# Remodelling a minibinder on a sigma-70 family surface

The binder covered a mostly helical surface of a sigma-70 family RNA polymerase sigma factor from Eubacteriales, where tryptophans lay among charged side chains. The patch joined the target's N-terminal region to helices near its C-terminus. All structures and outcomes here came from computational prediction, and real binding may differ.

Target sequence: MPVQENNVKEQTWQDNQNKKDYLNGYLAAKRKEKMTLDQIQQLRLNEMCPSVKYDDMPHGSNITDMSGYAVKMDELMEELERDRLNAIEKYTEIYHKIKLVEDEREREILTYRYLLGERWEIICGIMGLSWRRIHQIHAKSLKNFKIA

Starting binder, 93 residues: MSAYDKLSELLEKFEKEAAKGTDEERIKVLKSTMEEARKLMKSIKESGELTKEERLQLQKEFVELLKMKMDEVTDEDVDELFDEFVKELKKDE

Predicted complex (target, then binder):
């Protein structure tokens, strides 16, 4: 049945995309952490330059501004803590599952790409392999990578 | 961003867009990817980043990788599409 043959290839392809989504989870968590940290830094800078706040708000809202600042800062600091814990959890899970891949080059590509966030051209240079070979080994690494 | 990184991103975009759907939709994604690749190769040529020999090797490698990825997702015969793609890349040079 043509549908059954297409289902095997489609399932393998979807499994590989699910594996890429899983593997991307650490760097995605790190980007979220950085965004929260940047929001905290922006909030601190806005407080240190109150003339911008005064120009945007009525004068009688200074007490409300300090209360609003404290609430917002607390919310962002709690979010940052959650972001950091989530990133650590993602790194630990992914690191240990990469170690189970038997081939050394496959482990290296997964580590450089998904834990260290290197661009493909840089990975080619580090490993001393052609662009084509890096992508071929990466495809094989996804096949051999196990989420469960 | 280097020519290699740009084409790697296009391959990753192809993989994501072709991951679901019918074979007809995957062929449409393939055709769109081929057109984007032609535009990227023209931009790479105009940039002067690579020699002609390097561009021709990159084109060959990209065709091989794109074909490999398409074969992984479908059994549909796309050889004619790839033959035309190669002809258009050569014409663009």
């Amino acid at each position: 049945m043509p549908v059954q043959e297409n289902n095997v290839k489609e399932q393998t392809w979807q499994d590989n995309q699910n594996k890429k989504d899983y593997l991307n989870g650490y760097l995605a968590a790190k980007r979220k952490e950085k965004m929260t940290l940047d929001q905290i830094q922006q909030l601190r800078l806005n407080e240190m330059c109150p003339s911008v706040k005064y120009d945007d708000m009525p004068h009688g809202s200074n007490i409300t501004d300090m209360s609003g600042y404290a609430v917002k800062m607390d919310e962002l600091m709690e979010e940052l803590e959650r972001d950091r814990l989530n990133a650590i959890e993602k790194y630990t899970e992914i690191y240990h599952k990469i170690k189970l891949v038997e081939d050394e080059r496959e482990r290296e590509i997964l580590t450089y790409r998904y834990l260290l966030g290197e661009r493909w051209e840089i990975i080619c240079g580090i490993m001393g392999l052609s662009w084509r070979r890096i992508h071929q080994i990466h495809a094989k690494s996804l096949k051999n990578f196990k989420i469960a | 961003m280097s020519a290699y990184d740009k084409l790697s991103e296009l391959l990753e975009k192809f993989e994501k867009e072709a991951a679901k759907g019918t074979d007809e939709e995957r062929i449409k994604v393939l055709k769109s990817t081929m057109e984007e690749a032609r535009k990227l190769m023209k931009s790479i040529k105009e940039s002067g980043e690579l020699t002609k020999e390097e561009r021709l090797q990159l084109q060959k490698e990209f065709v091989e990788l794109l074909k490999m990825k398409m074969d992984e997702v479908t059994d549909e015969d796309v050889d004619e599409l790839f033959d035309e793609f190669v002809k258009e890349l050569k014409k663009d040079e």

Each step made one or two replacements in the baseline, the best design up to that point, and was judged against it.

## Step 1: D75E

D75E scored level with the baseline and was not kept. In the loop after binder helix 3, either acid formed a salt bridge with target Lys9 while lying near the like-charged Glu5, so the extra length changed little.

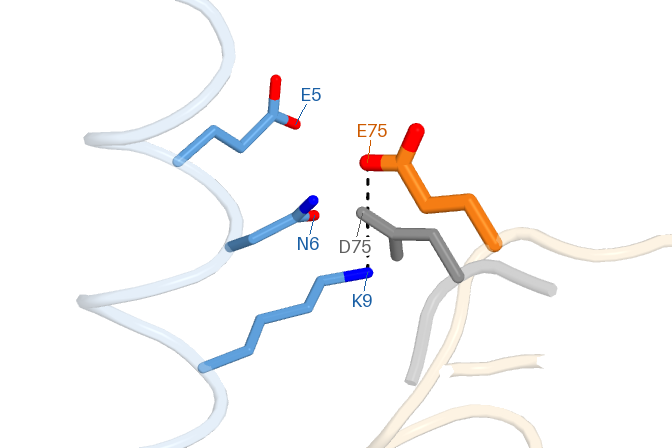
D75E near target Glu5, Asn6 and Lys9, with the old side chain gray, the new one orange and target residues blue. Here and below, any dashes link polar atoms that lie close in one sampled model; the description keeps to bonds found in a majority of the models.

## Step 2: E15K and L58F

Together, E15K and L58F scored far below the baseline. Glu15, in binder helix 1, had paired with target Lys20 and rested on Trp13, while Leu58 in helix 3 had touched target Trp131. The variant could not be placed reliably. Charge repulsion, crowding by phenylalanine, or both may have been responsible.

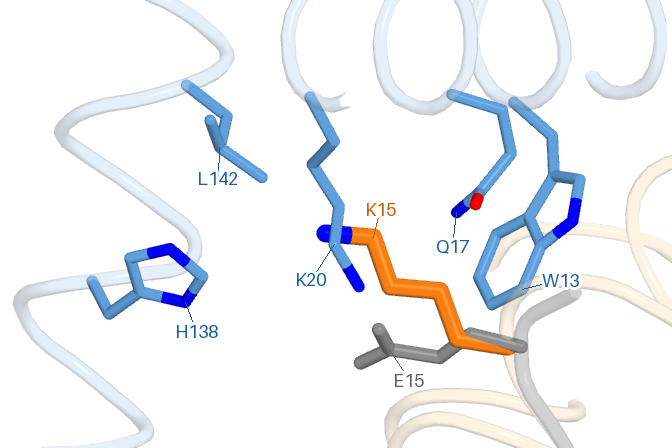
E15K overlaid on the earlier pose, near target Trp13, Gln17 and Lys20.

## Step 3: K16T and V73M

K16T with V73M scored above the baseline and took its place. Binder position 16, in helix 1, only grazed target Gln17 before and after. Loop residue Met73 lay against target Trp13, as valine had. Flexible methionine may have fitted the ring better, but the contacts singled out neither replacement.

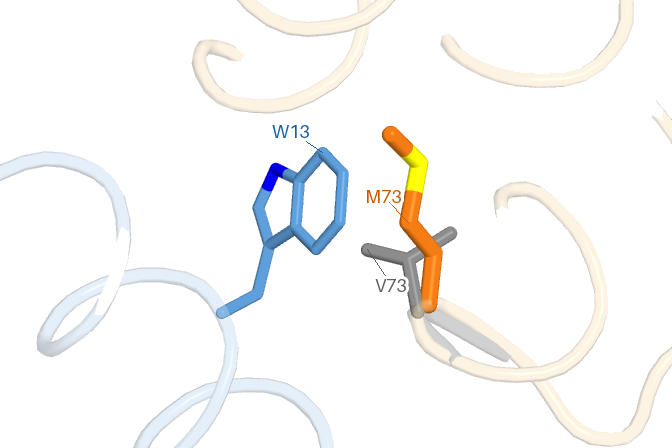
V73M beside target Trp13.

## Step 4: F62Y and L65I

The pair F62Y and L65I fell far below the baseline. Both helix 3 positions still touched target Trp131, and Ile65 also kept Arg132 and His135. Binder Met68 gained packing, but Tyr4, Asp5 and Ser8 lost hydrogen bonds to target Trp131, Trp120 and His135, respectively. The added hydroxyl or altered branching may have nudged helix 1 aside.

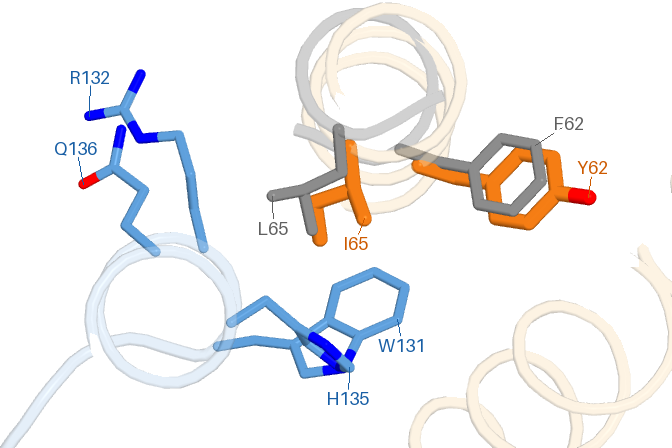
F62Y and L65I near target Trp131, Arg132, His135 and Gln136.

## Step 5: Y4W

Y4W scored below the baseline. The larger ring in binder helix 1 preserved both the packing and the backbone hydrogen bond with target Trp131. Binder Asp75 came close to the like-charged target Glu5, but the local contacts offered no explanation.

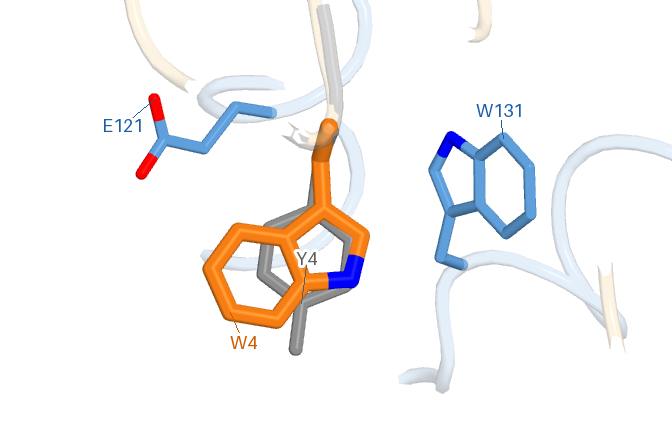
Y4W beside target Glu121 and Trp131.

## Step 6: K69Y

With K69Y, the design scored above the baseline and was carried forward. Lys69 in binder helix 3 had by then only brushed target Trp13, whereas tyrosine packed against it, plausibly because a broad ring suits a flat indole. Binder Leu11 also gained contact with target His135, and Met68 with Gln136.

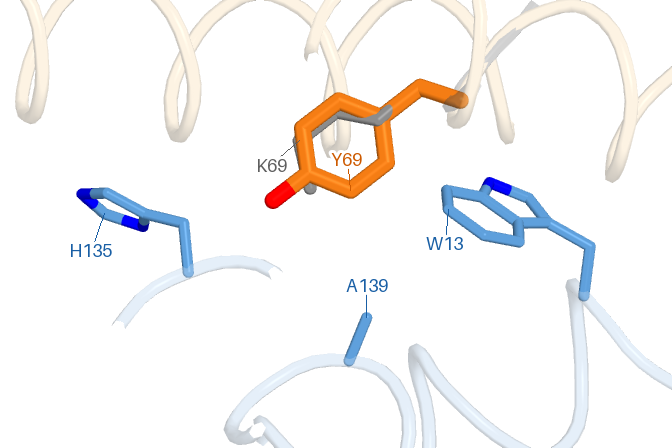
K69Y near target Trp13, His135 and Ala139.

## Step 7: E15K and E72Q

Combining E15K and E72Q left the design far below the baseline. Both binder glutamates had touched target Trp13, with Glu15 bridging to Lys20 and loop residue Glu72 to Lys143. No dependable binding mode emerged, perhaps because both acids were gone, though their effects could not be separated.

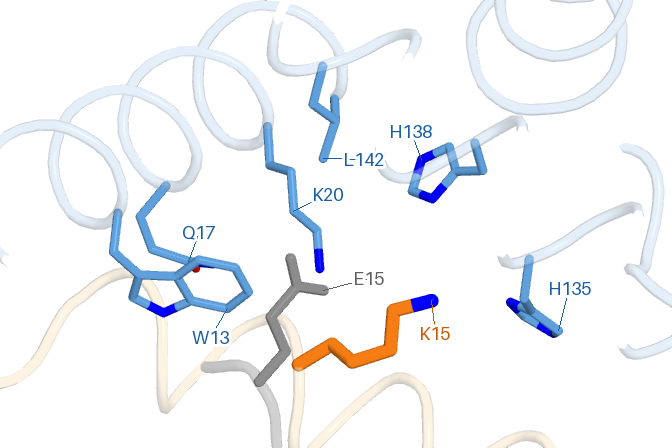
E15K overlaid on the earlier pose, near target Trp13, Lys20 and His138.

## Step 8: L65W

L65W came in below the baseline. Binder Leu65 had nestled against target Trp131, Arg132 and His135. Tryptophan kept only His135 and reached Gln136 instead, suggesting that it was too bulky for leucine's niche. Binder Met68 and Glu72 lost packing too, which a new hydrogen bond from Thr16 to target Gln17 did not offset.

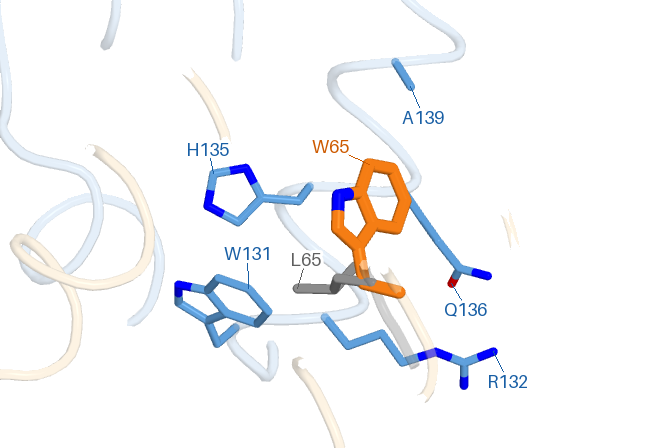
L65W among target Trp131, Arg132, His135 and Gln136.

## Step 9: S2G and E15D

S2G plus E15D scored below the baseline. Glycine gave up the hydrogen bond from the binder's N-terminal loop to target Glu121. Asp15 held the salt bridge to target Lys20, but the shorter chain no longer lay on Trp13. Binder Ala19, Arg26 and Glu72 also lost contacts, and either replacement could have contributed.

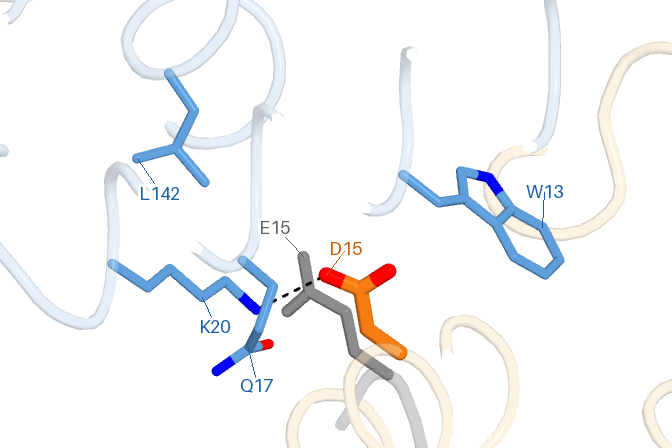
E15D near target Trp13, Gln17 and Lys20.

## Step 10: T16K and R26K

T16K and R26K together scored above the baseline and were adopted. The restored binder Lys16 stayed at the fringe, skimming target Gln17. In helix 2, Arg26 had formed a salt bridge with target Glu10, whereas Lys26 lay against Trp13. Lysine's hydrocarbon stretch can cover an aromatic ring, which may have helped, but R26K was never tested alone.

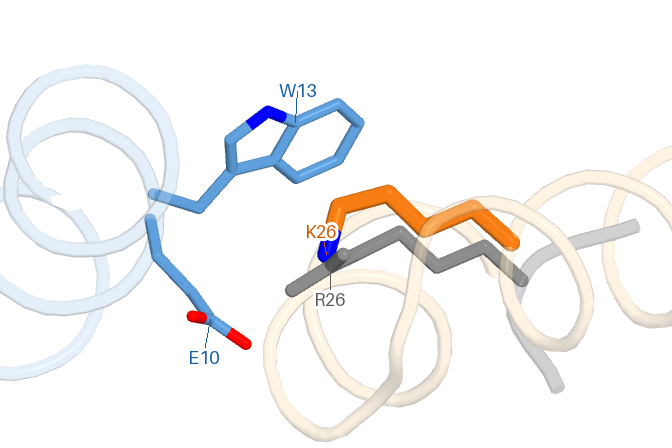
R26K near target Glu10 and Trp13.

## Step 11: E12D and E72M

The design carrying E12D and E72M scored far below the baseline. Glu12 in binder helix 1 had made a salt bridge with target Arg113 and a hydrogen bond to Trp120, while Glu72 now rested on Lys9. Neither new residue held a stable contact. The binder shifted, and its Ala19 and Lys26 left target Trp13. Aspartate may have been too short, or the charge at 72 may have been missed.

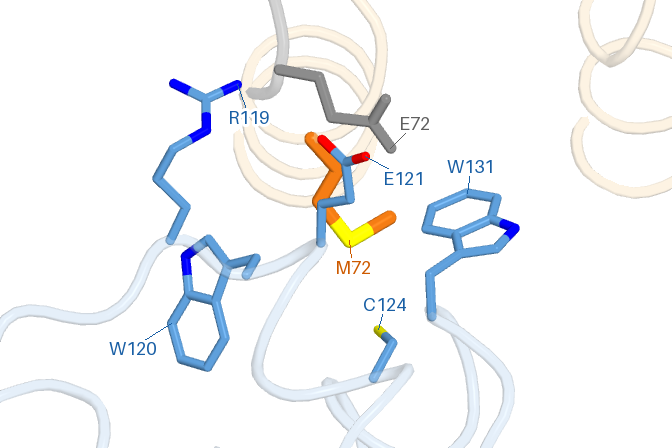
E72M with the old binder overlaid on the new pose, showing target Arg119, Trp120, Glu121 and Trp131.

## Step 12: E72R

On its own, E72R scored far below the baseline. Arginine lost the contact with target Lys9 and found no lasting substitute. Binder Phe14 and Ala18 also left target Trp13, and Leu11 left His135. With nearby target lysines, an acid probably suited position 72, consistent with the earlier glutamine and methionine variants.

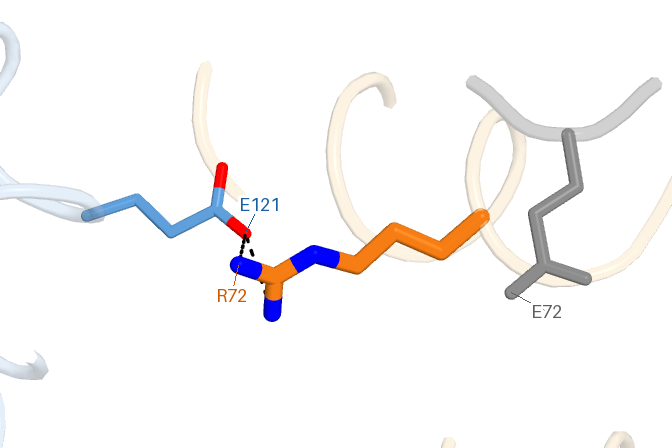
E72R with the old binder overlaid on the new pose, showing target Glu121.

## Step 13: L65D

L65D dropped the design far below the baseline. Leucine's packing on target Trp131, Arg132 and His135 gave way to an uncertain binding mode. Despite the neighbouring arginine, this niche apparently called for a nonpolar side chain of leucine's shape, and burying a charge there would be costly.

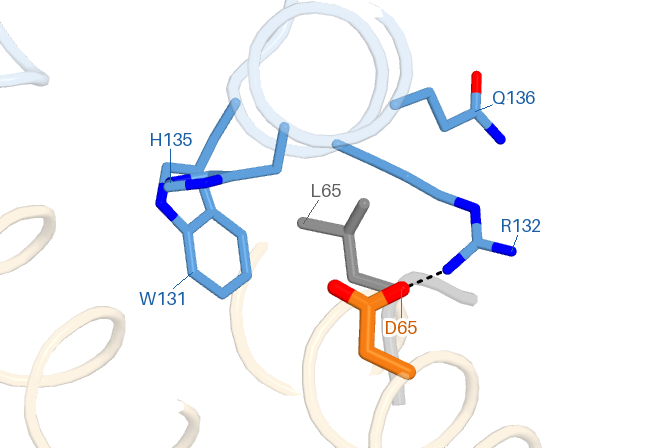
L65D near target Trp131, Arg132, His135 and Gln136.

## Step 14: S2H

S2H scored far below the baseline. Binder Ser2 had hydrogen bonded to target Glu121, and with histidine the complex could not be modelled with confidence. A small hydroxyl group may have fitted where a ring was too large and glycine offered too little.

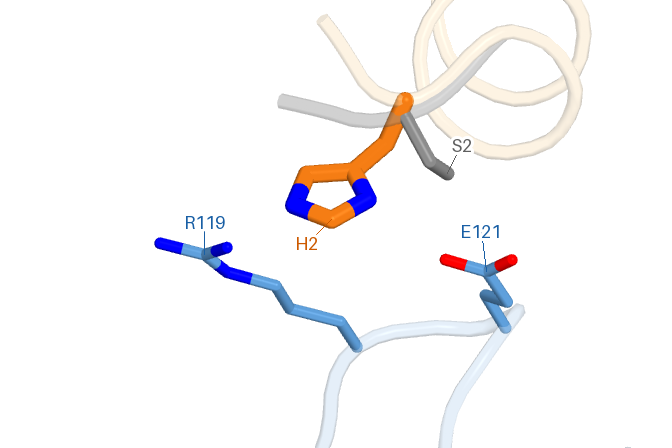
S2H overlaid on the earlier pose, near target Arg119 and Glu121.

## Step 15: F14K and A19V

Made together, F14K and A19V scored far below the baseline. Phe14 and Ala19 in binder helix 1 had both lain against target Trp13, and the variant had no convincing placement. Trading an aromatic ring for a charge, or crowding the indole with valine, could each have disturbed that packing.

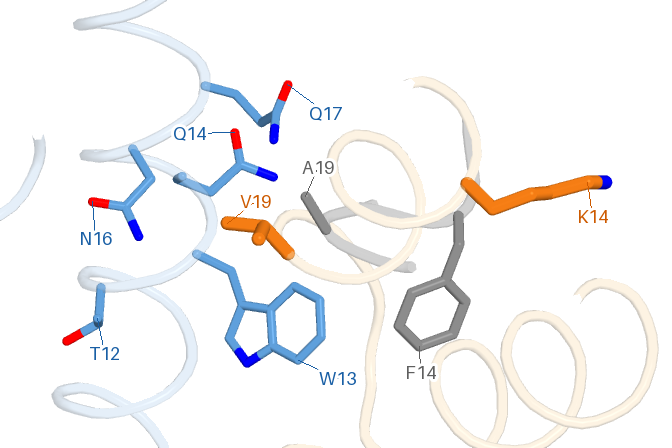
F14K and A19V overlaid on the earlier pose, near target Trp13, Gln14 and Gln17.

## Step 16: E61K and E64M

E61K with E64M landed far below the baseline. In binder helix 3, Glu61 had packed on target Trp131 and Arg132 and hydrogen bonded to the arginine's backbone, while Glu64 made a salt bridge with its side chain. The variant's position was unresolved, plausibly because the acids around that arginine had become a base and a neutral residue.

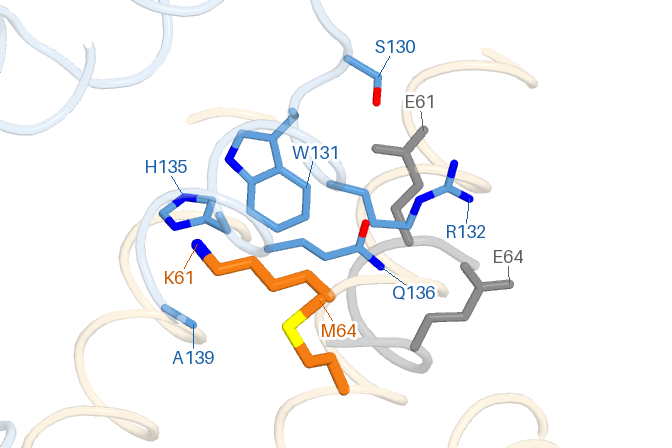
E61K and E64M overlaid on the earlier pose, near target Ser130, Trp131 and Arg132.

## Step 17: E15F

E15F scored far below the baseline. Phenylalanine could not replace the binder's salt bridge to target Lys20, and no trustworthy pose resulted, even with Trp13 nearby. The charge seemed important: every variant lacking an acid here lost its placement, whereas the aspartate variant retained one.

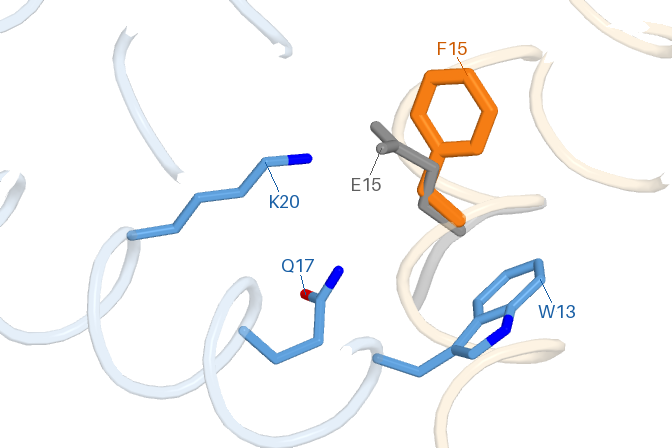
E15F overlaid on the earlier pose, near target Trp13, Gln17 and Lys20.

## Step 18: K16H

K16H scored neither clearly above nor below the baseline and was set aside. Like lysine and threonine, histidine hardly reached target Gln17, suggesting that this binder position was peripheral.

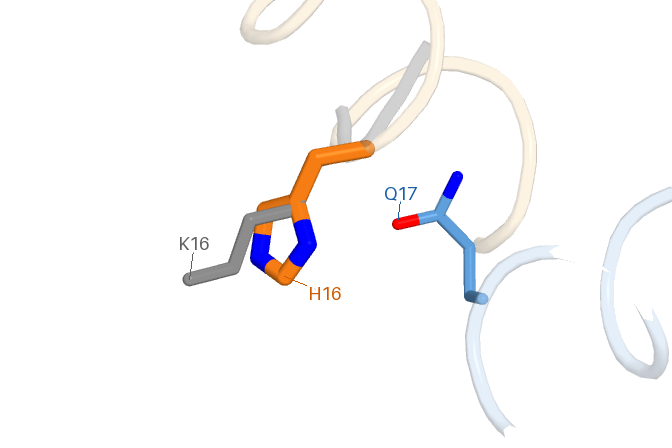
K16H beside target Gln17.

## The final design

The best design came from step 10 and scored far above the start, with a confidently predicted interface. It carried R26K, K69Y and V73M, position 16 having returned to lysine. Tyr69 and Met73 no longer made clear target contacts, so their final roles were uncertain.

Final binder: MSAYDKLSELLEKFEKEAAKGTDEEKIKVLKSTMEEARKLMKSIKESGELTKEERLQLQKEFVELLKMYMDEMTDEDVDELFDEFVKELKKDE

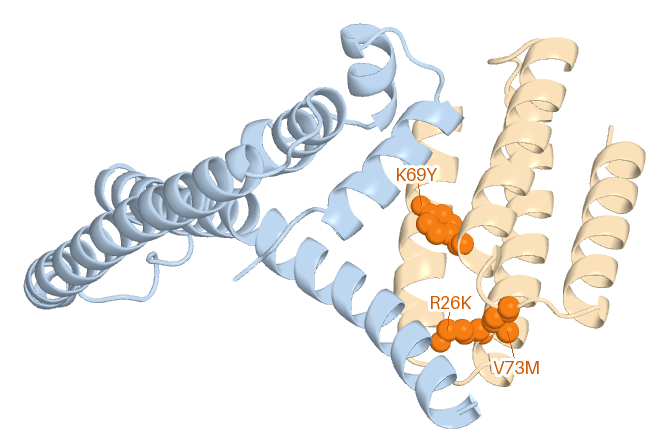
The final complex, with the target pale blue, the binder pale orange and side chains that differ from the start as orange spheres.

## What this target wanted from a binder

The predictions favored close packing around two target tryptophans. Trp131 was covered by binder Tyr4, Leu7, Leu11, Leu58, Phe62 and Leu65, with Ser8 hydrogen bonding to it and to His135. Tyrosine at 4 and leucine at 65 were each preferred to tryptophan, and aspartate at 65 was poorly tolerated. Target Trp13 was covered by binder Phe14, Ala18, Ala19 and Lys26, although none of these was tested singly.

Around that packing, the predictions favored glutamates facing the target's basic residues: binder 12 toward Arg113, 15 toward Lys20, 61 and 64 toward Arg132, and 72 near Lys9. The evidence was clearest at 15 and 72, since the others changed only in pairs. Serine suited position 2, opposite target Glu121, while 16 and 75 tolerated the replacements tried. The changes to avoid were removing or reversing those interface charges and adding bulk against Trp131.